# Side-chain changes in a minibinder against an LmrA/YxaF-like regulator domain

The surface covered by the binder was largely helical, with aliphatic side chains and tyrosines lying among charged residues. It belonged to a transcriptional regulator LmrA/YxaF-like C-terminal domain-containing protein from Methylomusa anaerophila, and the sequence used may be a single domain of it.

Target sequence: MSQGSFYFYFASKKELAKEVANYYSRIKISEISKAAEGRTWEDFIEKLMGDIIKRAKQKKSFGCPLAVLGMEIAFLEPDIADKYYESIKKVVGIFADVFKRSGIAEEKAVLIADHVLAIYEGYLLFYRISKNIDELEKLRRDLKAITASLPL

Starting binder: QNYNVSDDFSEEEKEEYRRRADKFTRELEEILRRLRYDKSLSEEERRELRERFIRLARELLALPKEYKSPSEALARLVLQYVKIN

The 85-residue binder laid its second and third helices across the target's Leu16, Val20, Tyr23, Tyr24, Leu69 and Ile73. Every structure and binding effect described here was predicted by computation, and none was measured. Each mutant was made from, and compared with, the best design so far, called the template.

## 1. S69G and N85T

The binder's loop residue Ser69 had no lasting target contact, while its terminal Asn85 hydrogen-bonded through the backbone to the target's Lys13. Predicted affinity increased, and this mutant became the template. Gly69 stayed clear of the target, and Thr85 also hydrogen-bonded to Lys13. Threonine may have anchored the tail better, or glycine may have eased the turn.

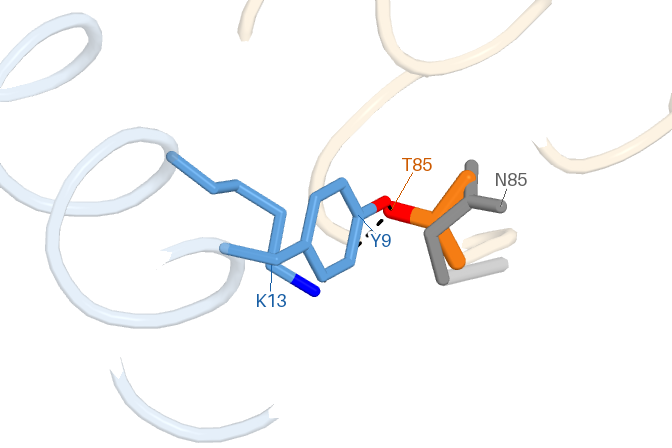
N85T near the target's Tyr9 and Lys13, with the old side chain gray, the new one orange and target residues blue. Each close-up shows one of several predicted models, with close polar atoms joined by dashes; the text counts only contacts that most of the models share.

## 2. V78A and Y81L

In the binder's third helix, Val78 rested on the target's Leu16 and Ala17, and Tyr81 touched Lys13 and hydrogen-bonded to Tyr9. The calculation disfavored the pair. The binder shifted, Ala78 met the target's Ala17 and Val20, and Leu81 kept only Lys13. Reduced nonpolar bulk and the missing hydroxyl were both plausible costs.

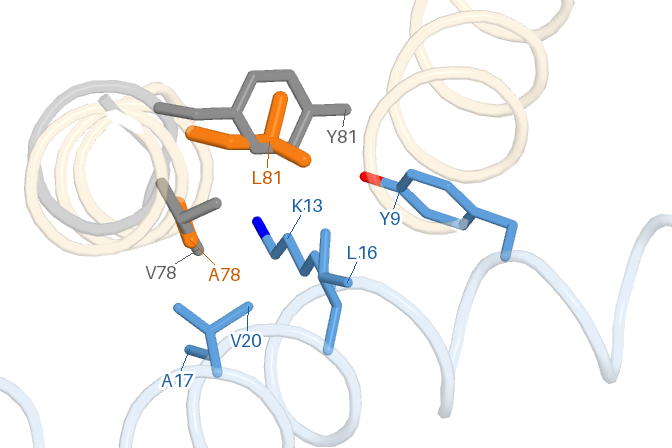
V78A and Y81L with the target's Tyr9, Lys13, Leu16, Ala17 and Val20.

## 3. L61I, A75G and K83L

The binder's Leu61, in the second helix, touched the target's Glu19, Val20 and Tyr23. In the third, Ala75 met Tyr24, and Lys83 lay on Ile73 and Leu76 while salt-bridging the target's Glu72. Predicted affinity was essentially unchanged, so the template stayed. Ile61 kept the same partners, Gly75 made a backbone hydrogen bond to Tyr24, and Leu83 retained the nonpolar contacts, suggesting that the salt bridge was dispensable.

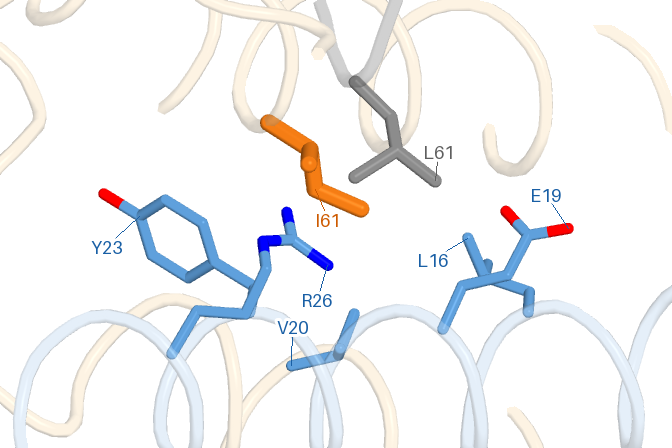
L61I with the target's Leu16, Glu19, Val20, Tyr23 and Arg26.

## 4. K65F and P70Y

Lys65, late in the binder's second helix, grazed the target's Tyr23, and Pro70 in the following loop had no regular partner. The mutant was predicted to bind more tightly and became the template. Both new rings only brushed Tyr23, but the binder's Glu66 now reached Tyr23 and Ile27 and formed a salt bridge with Arg26. The benefit may therefore have been indirect.

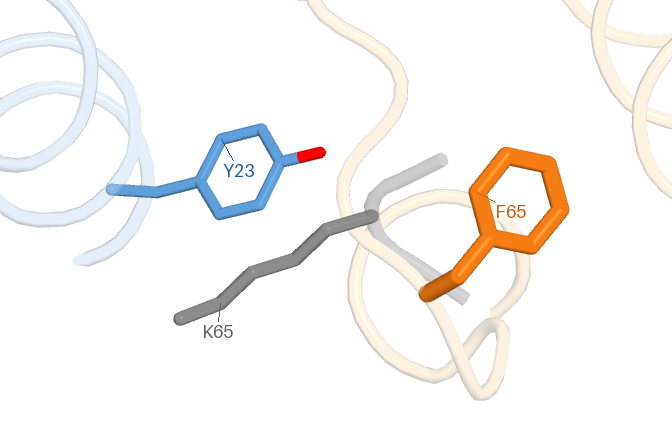
K65F beside the target's Tyr23.

## 5. I54E, V82F and T85S

The binder's Ile54, in the second helix, covered the target's Tyr9, Lys13 and Leu16. Val82, in the third, touched Glu77 and Ile80, and Thr85 hydrogen-bonded to Tyr9 and Lys13. The result was a predicted loss. Phe82 reached more of the target, but Ser85 let go of Lys13, and Glu54 traded Tyr9 and Lys13 for a hydrogen bond to Ser12. A carboxylate beside the target's Leu16 may have been a poor substitute for isoleucine.

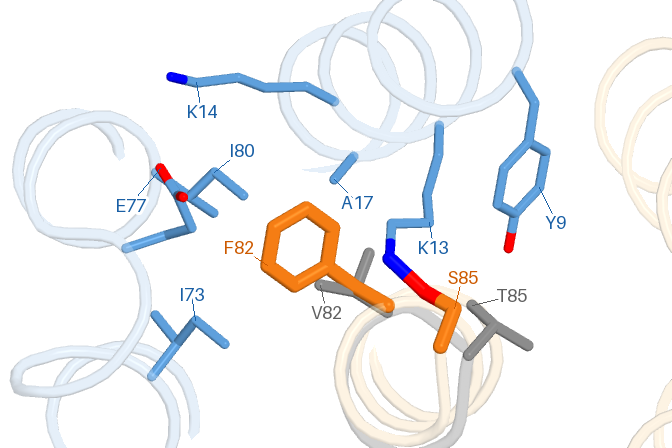
V82F and T85S among the target's Tyr9, Lys13, Lys14, Ala17, Ile73, Glu77 and Ile80.

## 6. R58P and L61Y

In the binder's second helix, Arg58 leaned on the target's Leu16 and paired with Glu19, while Leu61 touched Val20 and Tyr23. Predicted affinity decreased sharply. The binder moved, Pro58 kept only Leu16, Tyr61 kept only Tyr23, and the binder's Glu66 lost its partners. Proline probably strained the helix as well as removing the charge, and tyrosine may have been too large.

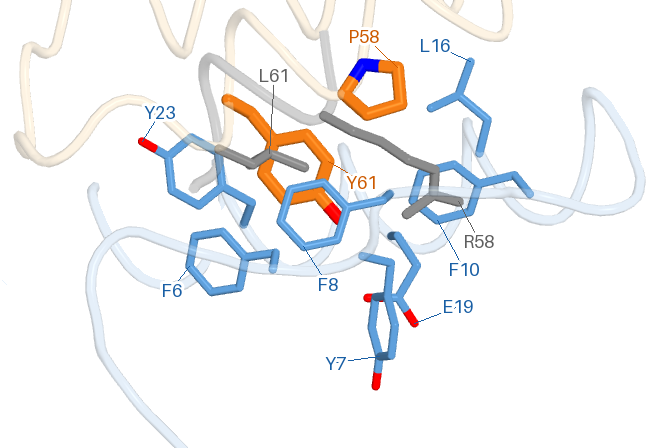
R58P and L61Y with target residues including Leu16, Glu19 and Tyr23.

## 7. L61K, E66Q and K83H

These changes replaced the binder's Leu61, against the target's Val20 and Tyr23; Glu66, against Tyr23, Arg26 and Ile27; and Lys83, against Glu72, Ile73 and Leu76. Together they were computed to be unfavorable. Lys61 touched Glu19 and Tyr23 but left Val20, and neither Gln66 nor His83 held on to the target. Lost packing and lost salt bridges could each have contributed.

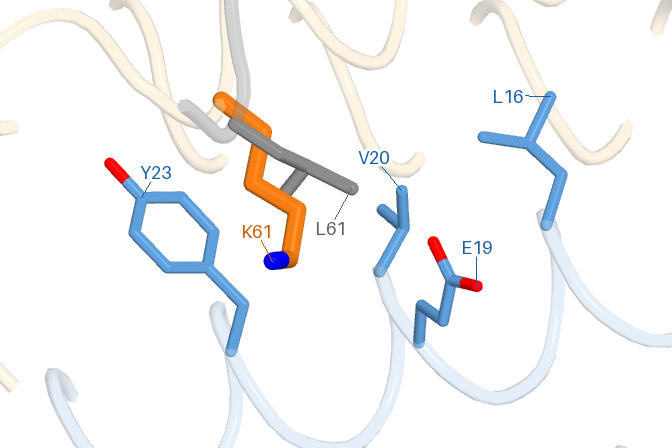
L61K near the target's Leu16, Glu19, Val20 and Tyr23.

## 8. Q1K and Y3W

Gln1 and Tyr3, in the binder's opening loop, made no persistent target contact. The calculation showed no appreciable difference, and the template was retained. The new residues also stayed off the target, which probably explained the indifference.

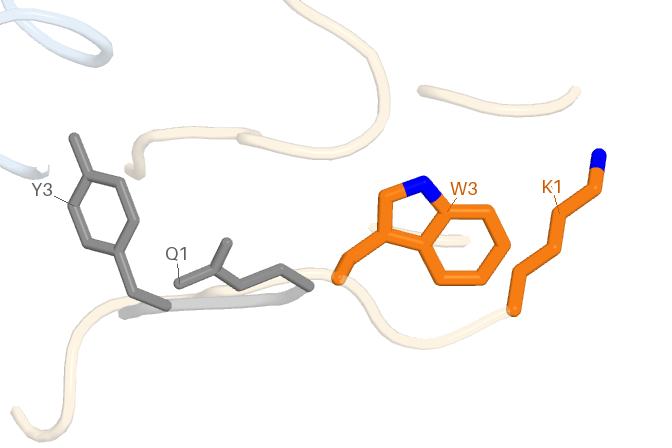
Q1K and Y3W, with the old binder laid onto the new pose and no target residue near enough to draw.

## 9. L74K and L79Y

In the binder's third helix, Leu74 sat on the target's Val20, and Leu79 on Leu69 and Ile73. A large predicted loss followed. The pose shifted and Lys74 lost contact, while Tyr79 left Leu69, touched Ala17 and Ile73, and hydrogen-bonded to the target's Tyr84. A charge and a bulky polar ring apparently fitted this nonpolar stretch poorly, though their effects were not separated.

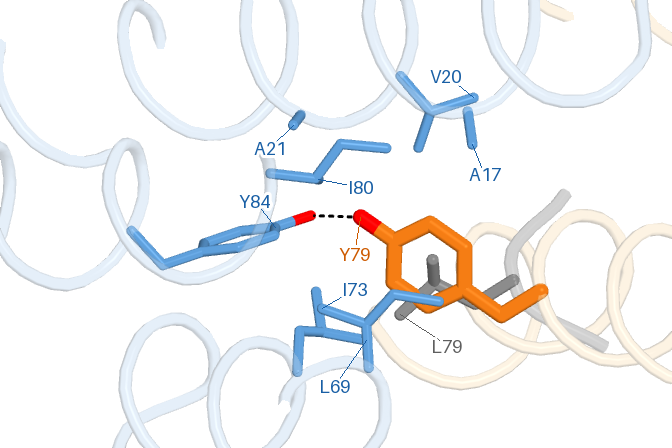
L79Y among target residues including Ala17, Leu69, Ile73 and Tyr84.

## 10. K68A and L74V

The binder's loop residue Lys68 touched the target's Ile27 and salt-bridged Glu31, close to the like-charged Arg55; Leu74 met Val20. This mutant was predicted to bind more weakly. Ala68 only skimmed the target's Tyr24 and Glu31, and Val74 scarcely reached Val20, so either side chain may have been too short.

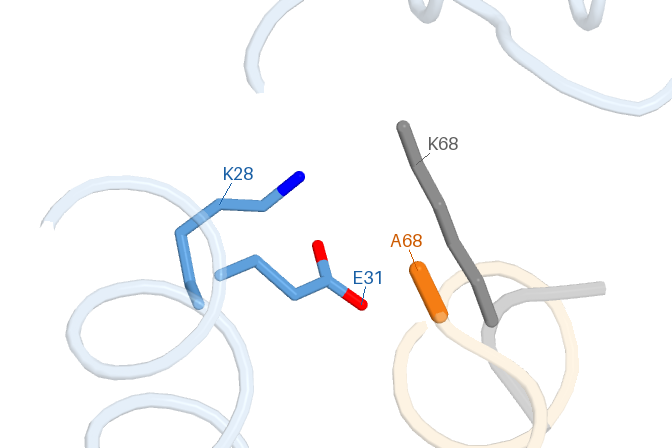
K68A near the target's Lys28 and Glu31, with the old binder laid onto the new pose.

## 11. R58L and K83M

The binder's Arg58 and Lys83 formed salt bridges with the target's Glu19 and Glu72, respectively, and lay against nearby nonpolar residues. The calculation strongly disfavored the replacements. No reliable binding arrangement emerged, so new contacts could not be read. Because K83L had been tolerated in mutant 3, R58L was the likelier cause.

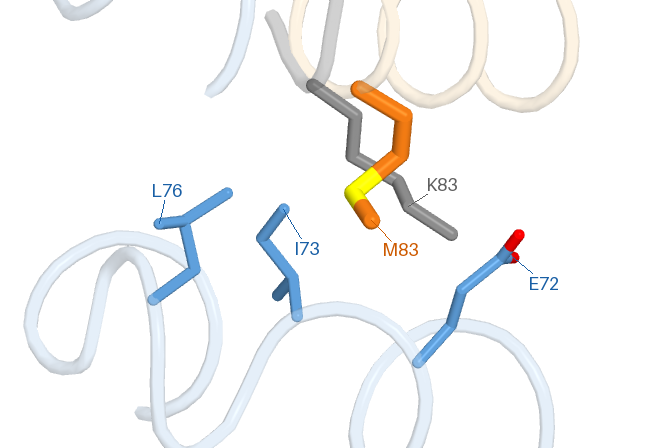
K83M near the target's Glu72, Ile73 and Leu76, with the mutant laid onto the template's pose.

## 12. I54A, R58A and L74V

The binder's Ile54 touched the target's Tyr9, Lys13 and Leu16, Arg58 engaged Leu16 and Glu19, and Leu74 met Val20. Predicted affinity fell steeply, and the binder could not be placed with confidence. Shortening all three presumably removed too much packing, along with the salt bridge.

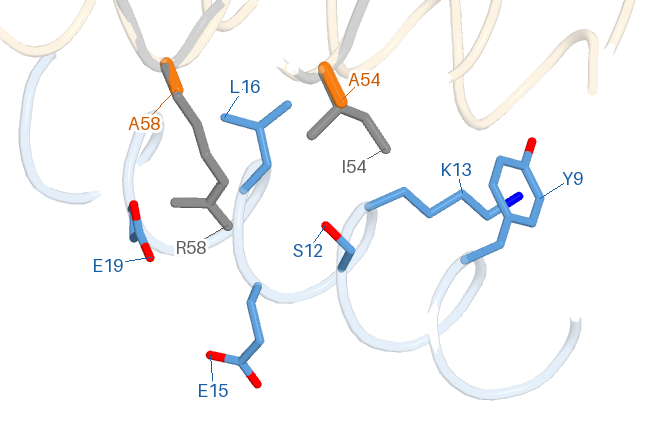
I54A and R58A near target residues including Lys13, Leu16 and Glu19, with the mutant laid onto the template's pose.

## 13. K68R and S71A

In the binder's loop, Lys68 touched the target's Ile27 and paired with Glu31, and Ser71 lay against Tyr23. The changes were computed to be about neutral and were not kept. Arg68 preserved the salt bridge but sat near the target's positive Lys28 and Arg55, while Ala71 touched Tyr23 and Tyr24. Small gains and costs may have cancelled.

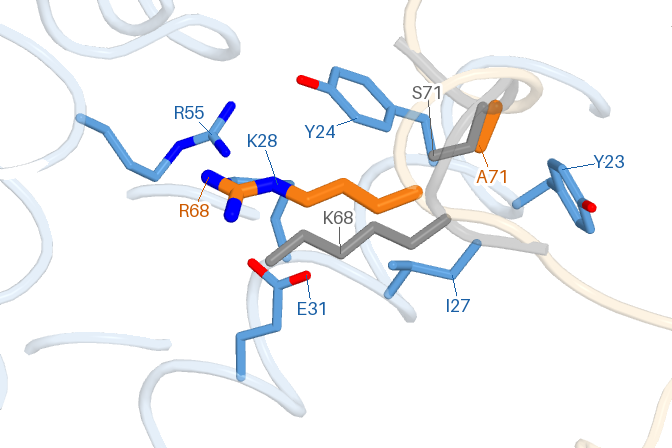
K68R and S71A with the target's Tyr23, Tyr24, Ile27, Lys28, Glu31 and Arg55.

## 14. E72V and L74F

Early in the third helix, the binder's Glu72 touched and hydrogen-bonded to the target's Tyr24, and Leu74 rested on Val20. Predicted affinity decreased. Val72 contacted Tyr24 and Pro65 without the hydrogen bond, Phe74 stayed on Val20, and the binder's Glu66 and Ser71 left Tyr23. The lost hydrogen bond was one possible cause.

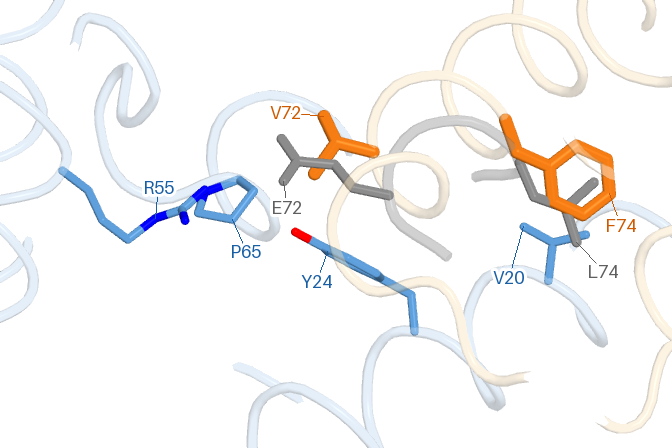
E72V and L74F with the target's Val20, Tyr24, Arg55 and Pro65.

## 15. K68E and L74P

The binder's Lys68 paired with the target's Glu31, and Leu74 covered Val20. This combination was computed to be highly unfavorable. The binder repositioned, leaving Glu68 in faint contact with the target's Arg55 and Pro74 against Tyr23. The charge reversal removed a salt bridge, and proline probably disturbed the third helix.

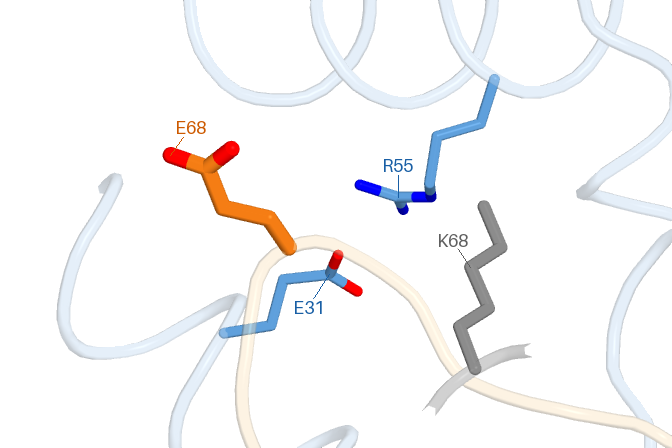
K68E with the target's Glu31 and Arg55, the old binder laid onto the new pose.

## 16. L32A, S71N and A73N

The binder's Leu32, in the first helix, and Ala73, in the third, had no sustained target contact; Ser71 touched Tyr23. The mutant was predicted to bind far more weakly. Asn71 reached the target's Tyr23, Tyr24 and Ile27, although the binder's Glu66 lost its salt bridge. The contacts did not explain so large a drop; the binder's own fold may have suffered.

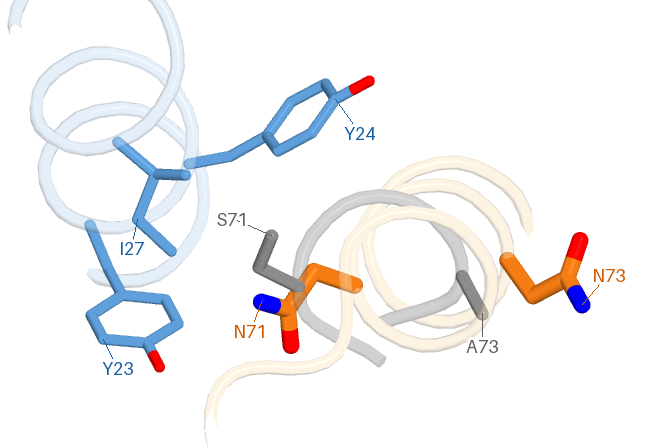
S71N and A73N with the target's Tyr23, Tyr24 and Ile27.

## 17. P64A, F65K and L74F

In the binder's second helix, Pro64 had no stable target contact and Phe65 grazed Tyr23; in the third, Leu74 met Val20. The calculation favored this mutant, which became the template. In a shifted pose, the binder's Ala64 and Gly69 made backbone hydrogen bonds to the target's Tyr23, and Lys65 lay against it despite nearby Arg26. Phe74 kept Val20 and Tyr70 gained Tyr24, while Glu66 disengaged. L74F had also appeared in disfavored mutant 14, so the gain may have depended on removing the proline and reseating the loop.

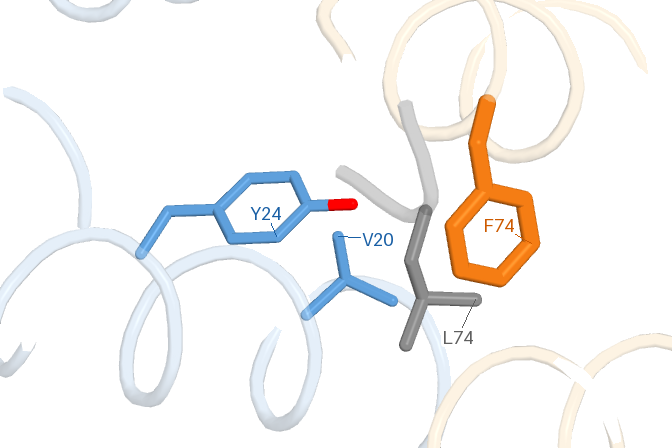
L74F with the target's Val20 and Tyr24.

## 18. A64R, K65T and E72L

The binder's Ala64 and Lys65 engaged the target's Tyr23, and the binder's Glu72 now touched Pro65 and Leu69 and salt-bridged Arg128. The outcome was a predicted loss. Arg64 and Thr65 kept Tyr23, and Leu72 kept the packing but could not pair with Arg128. That lost bridge may have mattered, as may the binder's Leu61 leaving Val20.

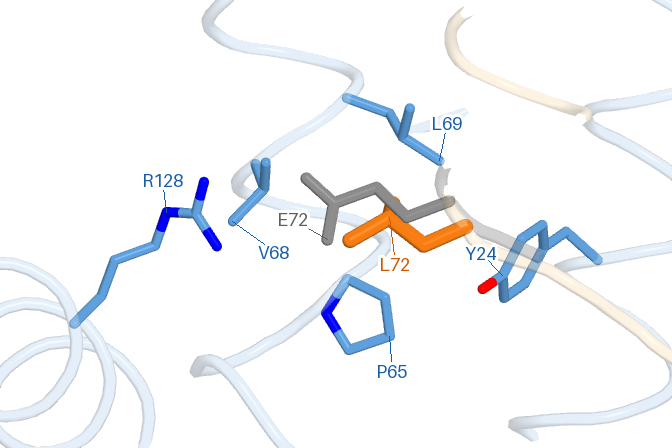
E72L with the target's Tyr24, Pro65, Val68, Leu69 and Arg128.

## The final design and what the target asked of it

Mutant 17 was the best overall, with a confidently modelled interface and predicted binding far stronger than at the start. It carried P64A, S69G, P70Y, L74F and N85T, with position 65 back to lysine.

Final binder: QNYNVSDDFSEEEKEEYRRRADKFTRELEEILRRLRYDKSLSEEERRELRERFIRLARELLALAKEYKGYSEAFARLVLQYVKIT

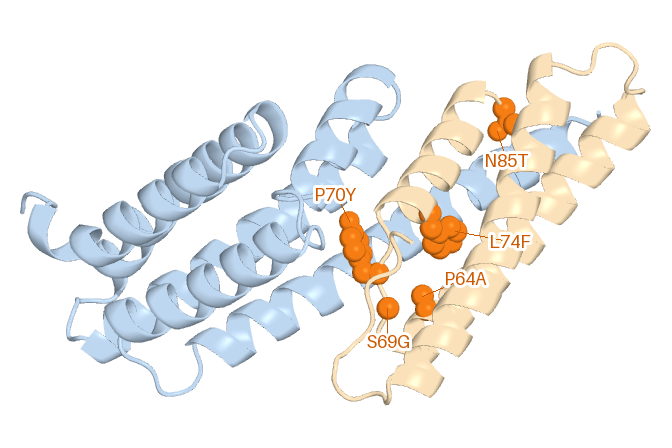
The final complex, with the target pale blue, the binder pale orange and side chains that differ from the start as orange spheres.

Changes always came in groups, so single-position preferences remained inferences. The predictions favored nonpolar binder residues over the target's Leu16, Ala17, Val20, Leu69 and Ile73: isoleucine at 54, leucine or isoleucine at 61, leucine or phenylalanine at 74, valine at 78 and leucine at 79. Around these, they favored the binder's Arg58 facing the target's Glu15 and Glu19, its Glu72 facing Arg128, Tyr81, Val82 and Thr85 near Lys13, and a loop fitted against Tyr23 and Tyr24. Binder position 83 accepted lysine or leucine, and position 68 lysine or arginine in the earlier pose.

The calculations disfavored mutants that shortened or charged the nonpolar anchors, put proline at binder position 58 or 74, or replaced the binder's Glu72. Every mutant lacking Arg58 showed a large predicted loss, and being away from the interface did not make the binder's Leu32 and Ala73 evidently safe to change.